# A nanobody against ATP synthase subunit delta

The starting design is a 113-residue nanobody that rests all three binding loops (CDRs) on a mostly helical patch of its target, ATP synthase subunit delta from Eubacteriales.

Target: MTAKTYGMSIHSLAKEEGLEEEILSELSYVSKLFDEHPDYVKILDSPQIDRGELMTVLNEDFSGKIGRYTLNFLKLLSERHMVHHLQDSFKEYERLYNVEKNIKLVDVTTARPLKEELKNRLREKLENKLGGRIVIKEHIDKSCIGGIVIESEERRIDADIKTELDKIKRALTE

Starting nanobody: QVQLQESGGGLVQAGGSLRLSCAASGNIFKIYLFGWYRQAPGKEREFVAAIVGPTIQFYADSVKGRFTISRDNAKNTVYLQMNSLKPEDTAVYYCASGLPSYWGQGTQVTVSS

Folding the sequences together gives this model.
Amino acid sequence: MTAKTYGMSIHSLAKEEGLEEEILSELSYVSKLFDEHPDYVKILDSPQIDRGELMTVLNEDFSGKIGRYTLNFLKLLSERHMVHHLQDSFKEYERLYNVEKNIKLVDVTTARPLKEELKNRLREKLENKLGGRIVIKEHIDKSCIGGIVIESEERRIDADIKTELDKIKRALTE
Amino acid sequence: QVQLQESGGGLVQAGGSLRLSCAASGNIFKIYLFGWYRQAPGKEREFVAAIVGPTIQFYADSVKGRFTISRDNAKNTVYLQMNSLKPEDTAVYYCASGLPSYWGQGTQVTVSS
Repeated sequence: MTAKTYGMSIHSLAKEEGLEEEILSELSYVSKLFDEHPDYVKILDSPQIDRGELMTVLNEDFSGKIGRYTLNFLKLLSERHMVHHLQDSFKEYERLYNVEKNIKLVDVTTARPLKEELKNRLREKLENKLGGRIVIKEHIDKSCIGGIVIESEERRIDADIKTELDKIKRALTE
Repeated sequence: QVQLQESGGGLVQAGGSLRLSCAASGNIFKIYLFGWYRQAPGKEREFVAAIVGPTIQFYADSVKGRFTISRDNAKNTVYLQMNSLKPEDTAVYYCASGLPSYWGQGTQVTVSS
């Protein structure tokens, strides 16, 4: 709930300022850095660091790398010991952005990586069936029964998509 | 450009001690958050310790009570005092500044049993 509210708030500000794409990119960058450096997140959330020290760290690390609104958002989360919620706030921001731009996220789980040619064919088929623009999020799970699993909030995956999935599955096993 | 140079690594027997140094040079106006990381062969680089400002210290659980991070602002140098060393502490040790934006070249620490 709280992380979602922060994501909604920064998205609303981004719309008002005409900076939706810029802030999306900046939040994605920070979210990835936090995923890669969980000890940095623990440091930023630590009650041992006072407000002045915390602002110094954030300015030193992020000034010149992200815009004012994204930096102020990090400072707000840090003051409230909510930095560990940044990734969930970004997920909500991304969701709102994608809804507004008619972008549909499709999770694809396979036993091994899809070749780009196969990924492009799958994306074209999904775009033809679901409308809008399709962004494929690829996941690798070697225990994947059937070789490929496709998940979407849209439930309009049908036999034509299944036929193409079967072709891709055969290519992955060869 | 920020340049970090580690020193003080070497071969030591289990139970021994080493002190690592990291000298910062170049366009560093201040180093407020500073850290030590290590990477053993075939493993991912892992966090060891951090210092924020002059006094606030953080440690990985595996080194608490054995390692001490400190800094000398006059020399732009950060130290890692490593006591009671174990063979599993064997790794290349890296210093890094900030959200690790700048990394040193690394110094090898080898702890023999």

Numbering is sequential along each chain, with no antibody scheme. In CDR1, binder Y32 lies against target E53, T56 and V57, and binder L33 meets target Y40. In CDR2, V52, I56 and F58 gather around target I49, while L99 of CDR3 nestles among target L33, H37, Y40, D61 and F62. All structures and binding effects here are computed predictions, not laboratory measurements.

## CDR3 and CDR2

Problem: What does G98I do in CDR3?

Solution: Predicted binding is weaker than for the starting design. Glycine only grazes target D61, whereas isoleucine presses against it and target Y40. However, binder L99 and S101 lose their hydrogen bonds to target D61 and K65, suggesting that this side chain unsettles the loop.

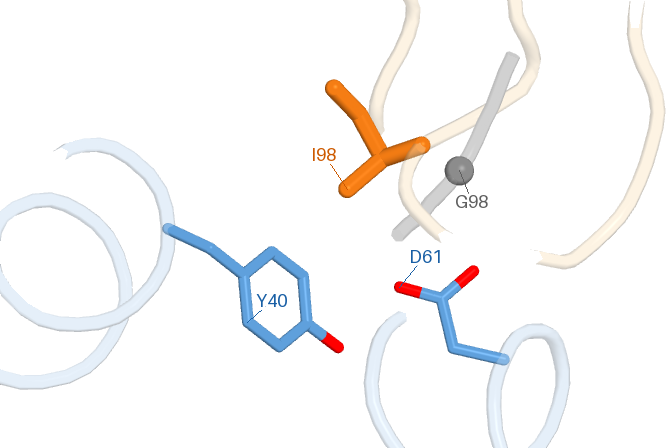
G98I beside target Y40 and D61, with the old side chain gray, the new one orange and target residues blue. These views use one predicted model apiece and draw its polar contacts as dashes; the text goes by what most predictions agree on, which may be fewer bonds.

Problem: How does F58Y, which adds a hydroxyl in CDR2, fare?

Solution: The mutant is inferior to the start by the score. The ring keeps target I43 and S46 and adds a hydrogen bond to the serine, but leaves target I49. That nonpolar contact may be worth more here than the new bond.

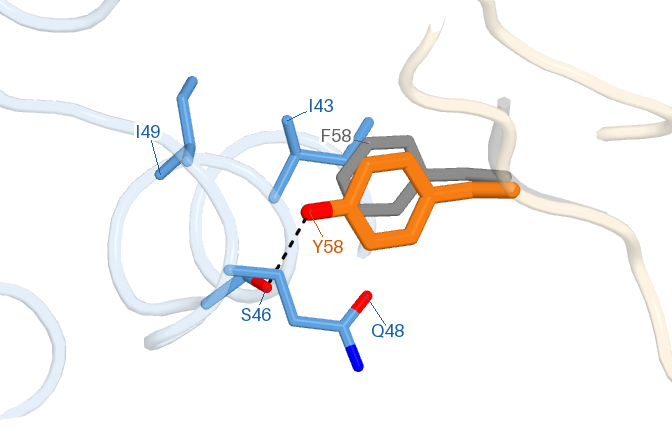
F58Y with target I43, S46, Q48 and I49.

Problem: What happens with L99Y in CDR3?

Solution: It is predicted to be strongly deleterious, so the starting design stays. Leucine occupies a largely hydrophobic pocket, its backbone hydrogen-bonded to target D61. The mutant cannot be placed reliably, perhaps because tyrosine is too large or polar for that space.

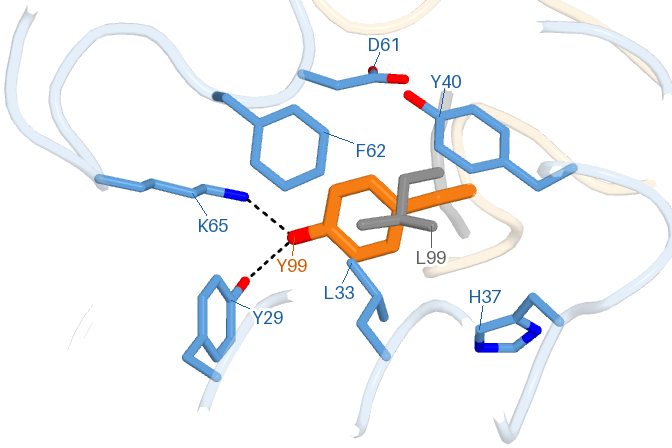
L99Y among target L33, H37, Y40, D61 and F62.

Problem: What if T55G in CDR2 accompanies G98F and L99V in CDR3?

Solution: Predicted binding is stronger, making this the best design so far. F98 reaches target H37 and Y40, while V99 keeps most of leucine's pocket but gives up target H37 and the backbone bond. Binder position 55 has no steady contact either way. The added ring packing may help, but no mutation can be credited alone.

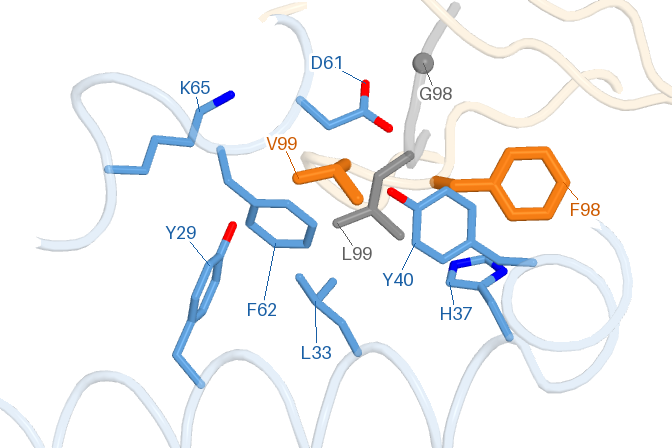
G98F and L99V with target L33, H37, Y40, D61 and F62.

Problem: With those three carried forward, what does P54G do in CDR2?

Solution: The mutant is superior by the score and is kept. Proline makes no lasting contact, but glycine's backbone hydrogen-bonds to target E53. Glycine has flexibility and an amide hydrogen that proline lacks, which probably allows the bond. Binder V52 also reaches target E53, while binder F58 leaves target I49.

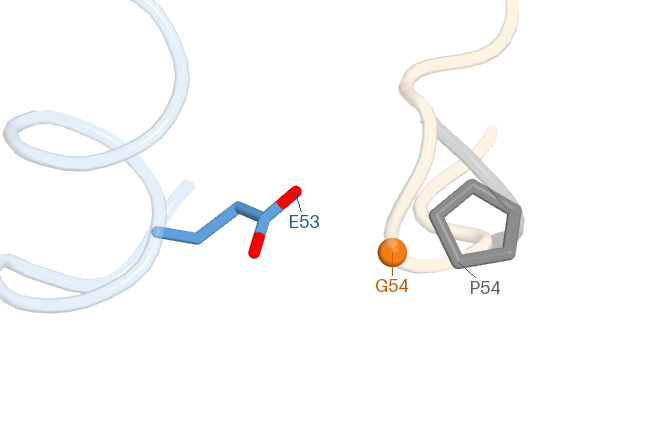
P54G beside target E53.

Problem: How do I56D and F58Y fare together in CDR2?

Solution: The pair is predicted to be beneficial, and both carry forward. D56 still touches target I49 and adds a hydrogen bond to the backbone of target D50. Y58 retains target I43 and S46 but loses Q48. Since F58Y alone was unfavorable earlier, aspartate is a plausible contributor, though the surroundings have changed.

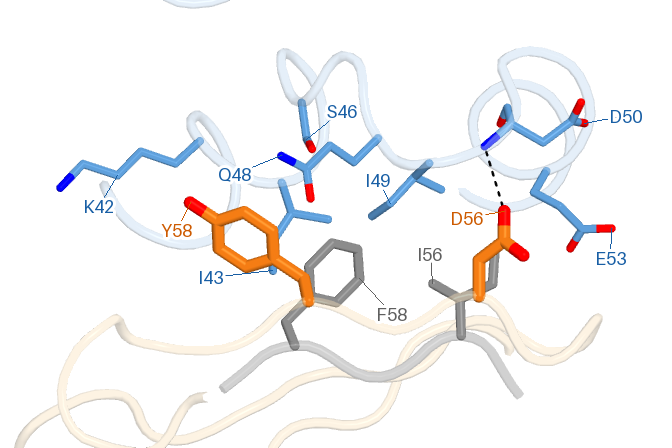
I56D and F58Y with target I43, S46, I49, D50 and E53.

## Along the target's helices

Problem: What comes of K30P and Y32Q in CDR1, plus F98Y in CDR3?

Solution: Predicted binding is weaker than for the best design so far. Binder position 30 only brushes target E60 either way. Q32 loses tyrosine's hydrogen bond to target E53 and its packing against target E53 and T56, while Y98 trades target I43 for H37. Losing Y32 may be the cost, but the mutations are not separated.

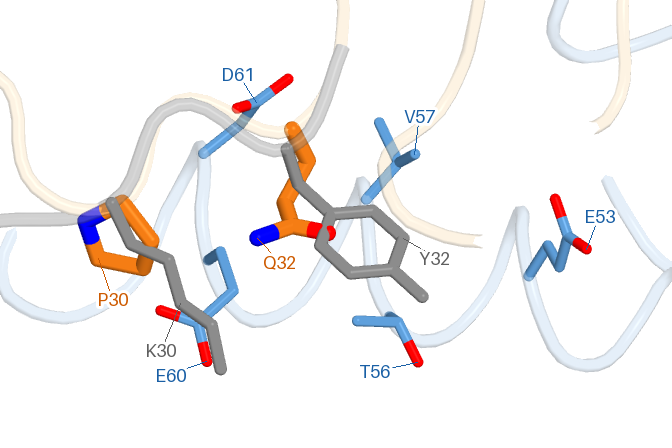
K30P and Y32Q near target E53, T56, V57 and E60.

Problem: How does CDR3 respond to V99N?

Solution: The mutant is far inferior by the score. Asparagine hydrogen-bonds to target Y29, K65 and the D61 backbone, but abandons valine's packing against target L33, Y40 and F62. Polar bonds apparently cannot replace a filled hydrophobic pocket.

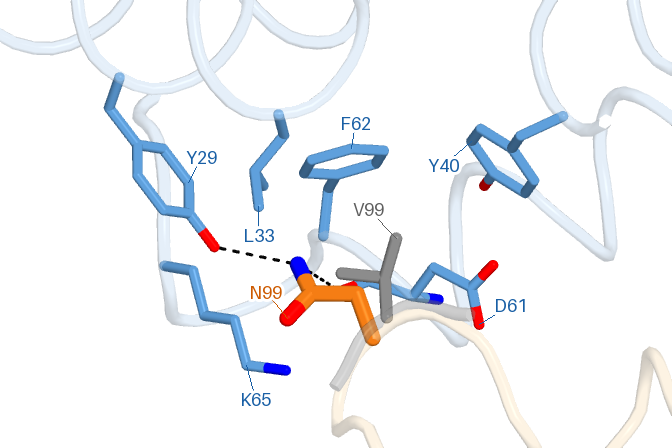
V99N among target Y29, L33, Y40, D61, F62 and K65.

Problem: What is the effect of L33H in the binder's CDR1?

Solution: Predicted binding is much weaker. Leucine sits against target Y40, I43 and V57, and the histidine mutant has no dependable modelled position. A polar ring probably suits this greasy surface poorly.

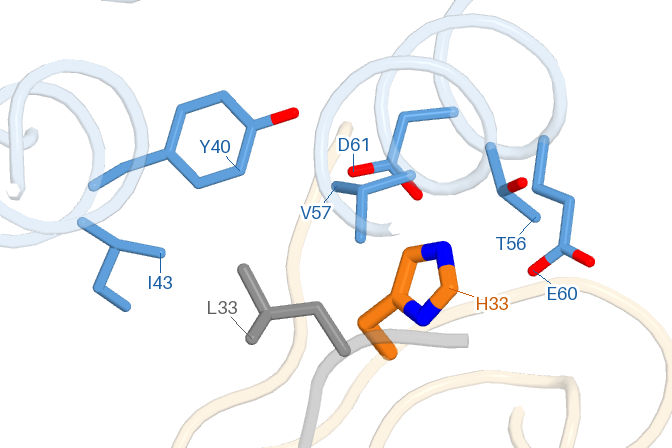
Binder L33H with target Y40, I43 and V57.

Problem: What about F98H in CDR3?

Solution: It is predicted to be deleterious. Phenylalanine touches target Y40 and I43, while histidine keeps only Y40. The smaller, more polar ring likely covers this patch less well.

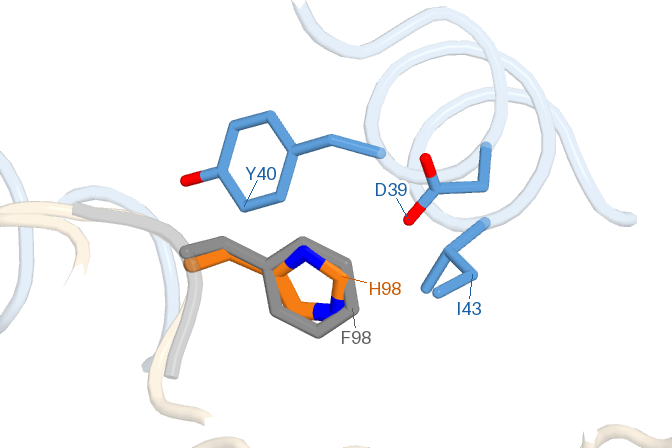
F98H beside target D39, Y40 and I43.

## CDR1 and CDR2 around target E53

Problem: How does Y32R in CDR1 combine with D56R and Y58L in CDR2?

Solution: The mutant is far inferior by the score, leaving the best design so far unchanged. It replaces the residues bonding to target E53 and D50, along with the ring against target I43 and S46. No trustworthy complex emerges, so contacts cannot show which mutation is responsible.

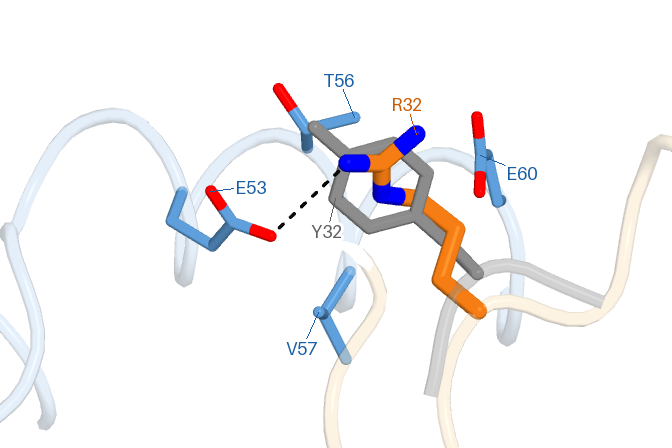
Y32R with target E53, T56, V57 and E60.

Problem: What does V52F, a larger side chain in CDR2, do?

Solution: Predicted binding is stronger, and this becomes the best design so far. Valine touches target E53 and V57; phenylalanine keeps both and extends to target I43, I49 and L54, apparently filling a hydrophobic hollow. The backbones of binder G55 and D56 also gain hydrogen bonds to target E53, although D56 now lies near that like charge.

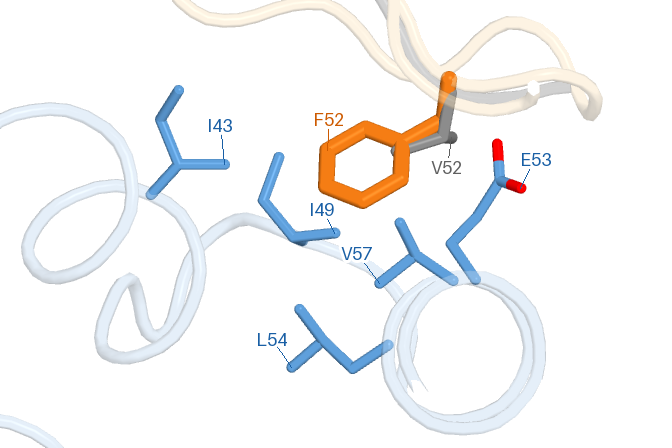
V52F among target I43, I49, E53, L54 and V57.

Problem: What happens when D56S removes a charge from CDR2?

Solution: The mutation is predicted to be neutral, so D56 stays. Serine ends the like-charge pairing and adds a side-chain hydrogen bond to target E53, but loses target I49 and the bond to the D50 backbone. The gains and losses may cancel.

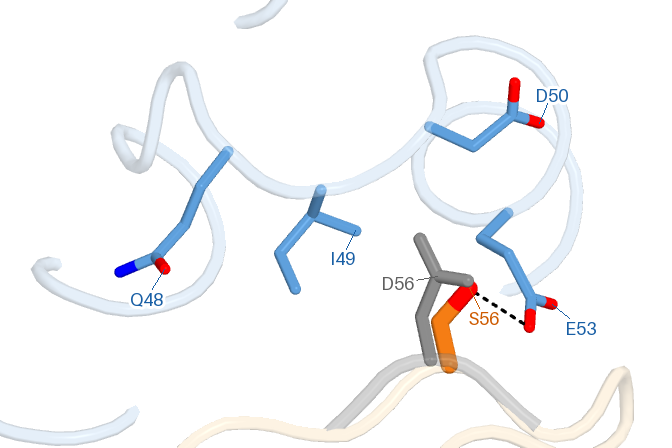
D56S near target I49, D50 and E53.

Problem: How does Y32G fare in CDR1?

Solution: Predicted binding is much weaker. Tyrosine hydrogen-bonds to target E53 and spreads across target T56, V57 and E60, whereas glycine merely skims target E60 and D61. Binder L33 also loses target V57, suggesting that the ring supports its neighbor.

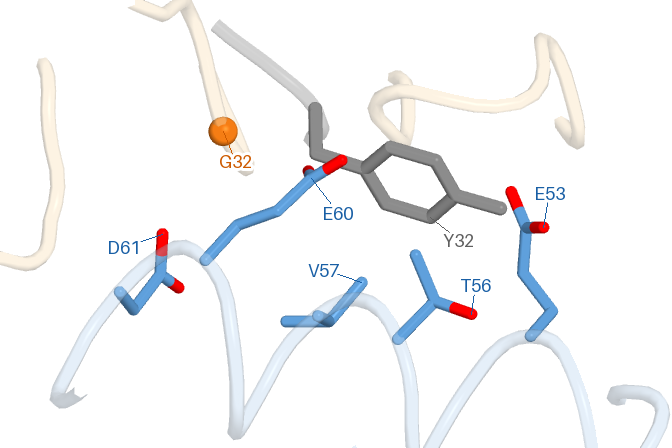
Y32G with target E53, T56, V57, E60 and D61.

Problem: And Y32K, a positive charge at the same position?

Solution: This mutant is inferior by the score. Of tyrosine's partners, lysine keeps only target E60, and binder L33 again leaves target V57. Even beside acidic residues, charge seems a poor substitute for the ring and its hydroxyl.

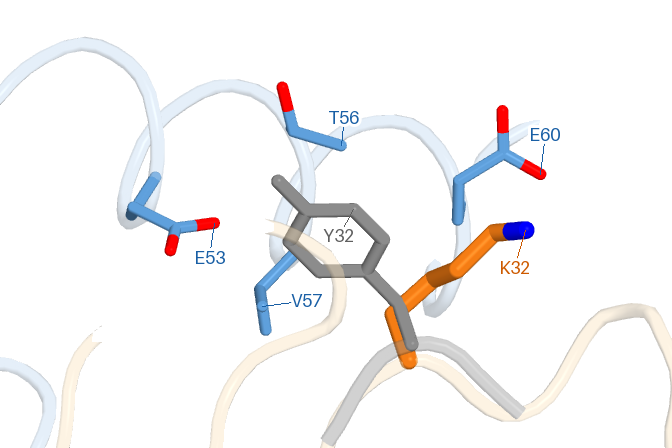
Y32K beside target E53, T56, V57 and E60.

Problem: What does reverting CDR2's tyrosine with Y58F do?

Solution: Predicted binding is about the same, and Y58 stays. Either ring rests on target I43 and S46, with phenylalanine adding target K42. Neither reaches target I49 here, which may explain why phenylalanine's earlier advantage is gone.

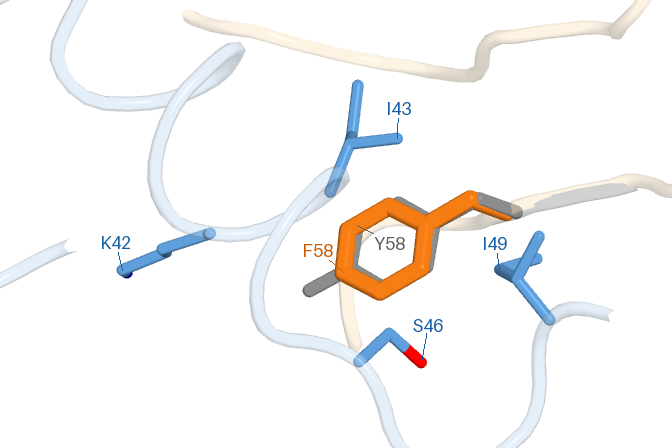
Y58F with target K42, I43, S46 and I49.

Problem: What follows from L33Y in CDR1 with F52N and Y58L in CDR2?

Solution: The combination is predicted to be strongly deleterious and is not kept. All three original side chains touch target I43, and the mutant has no reliable placement. Disrupted hydrophobic packing is a reasonable guess, but the individual effects are unknown.

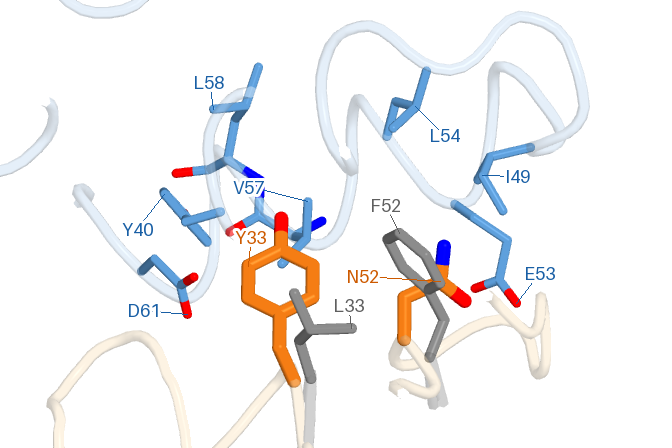
Binder L33Y and F52N, laid onto the earlier design's pose, near target Y40, I49, L54 and V57.

## The whole interface

The best design overall is the one that adds V52F to P54G, T55G, I56D, F58Y, G98F and L99V. It is far superior to the start by the score, and its interface is predicted with confidence.

Final nanobody: QVQLQESGGGLVQAGGSLRLSCAASGNIFKIYLFGWYRQAPGKEREFVAAIFGGGDQYYADSVKGRFTISRDNAKNTVYLQMNSLKPEDTAVYYCASFVPSYWGQGTQVTVSS

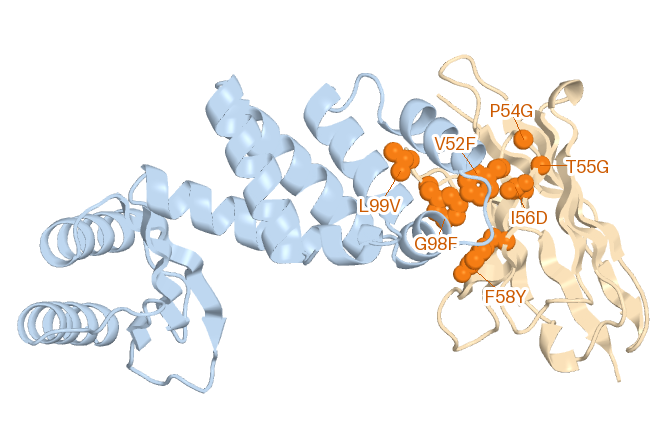
The final complex, with the target pale blue, the binder pale orange and side chains that differ from the start as orange spheres.

The predictions favor a hydrophobic center: binder L33 and F52 over target I43 and V57, F98 against target Y40, and a compact aliphatic residue such as V99 in the pocket by target L33 and F62. Beside it, they favor tyrosine at binder position 32 and a glycine-rich CDR2 backbone, both hydrogen-bonding to target E53.

The rim is more forgiving, with aspartate or serine at binder position 56 and tyrosine or phenylalanine at 58 faring alike in the final setting. The predictions argue against histidine at binder positions 33 and 98, isoleucine at 98, asparagine or tyrosine at 99, and removing the ring at 32. New hydrogen bonds appear most useful when they leave the hydrophobic center intact.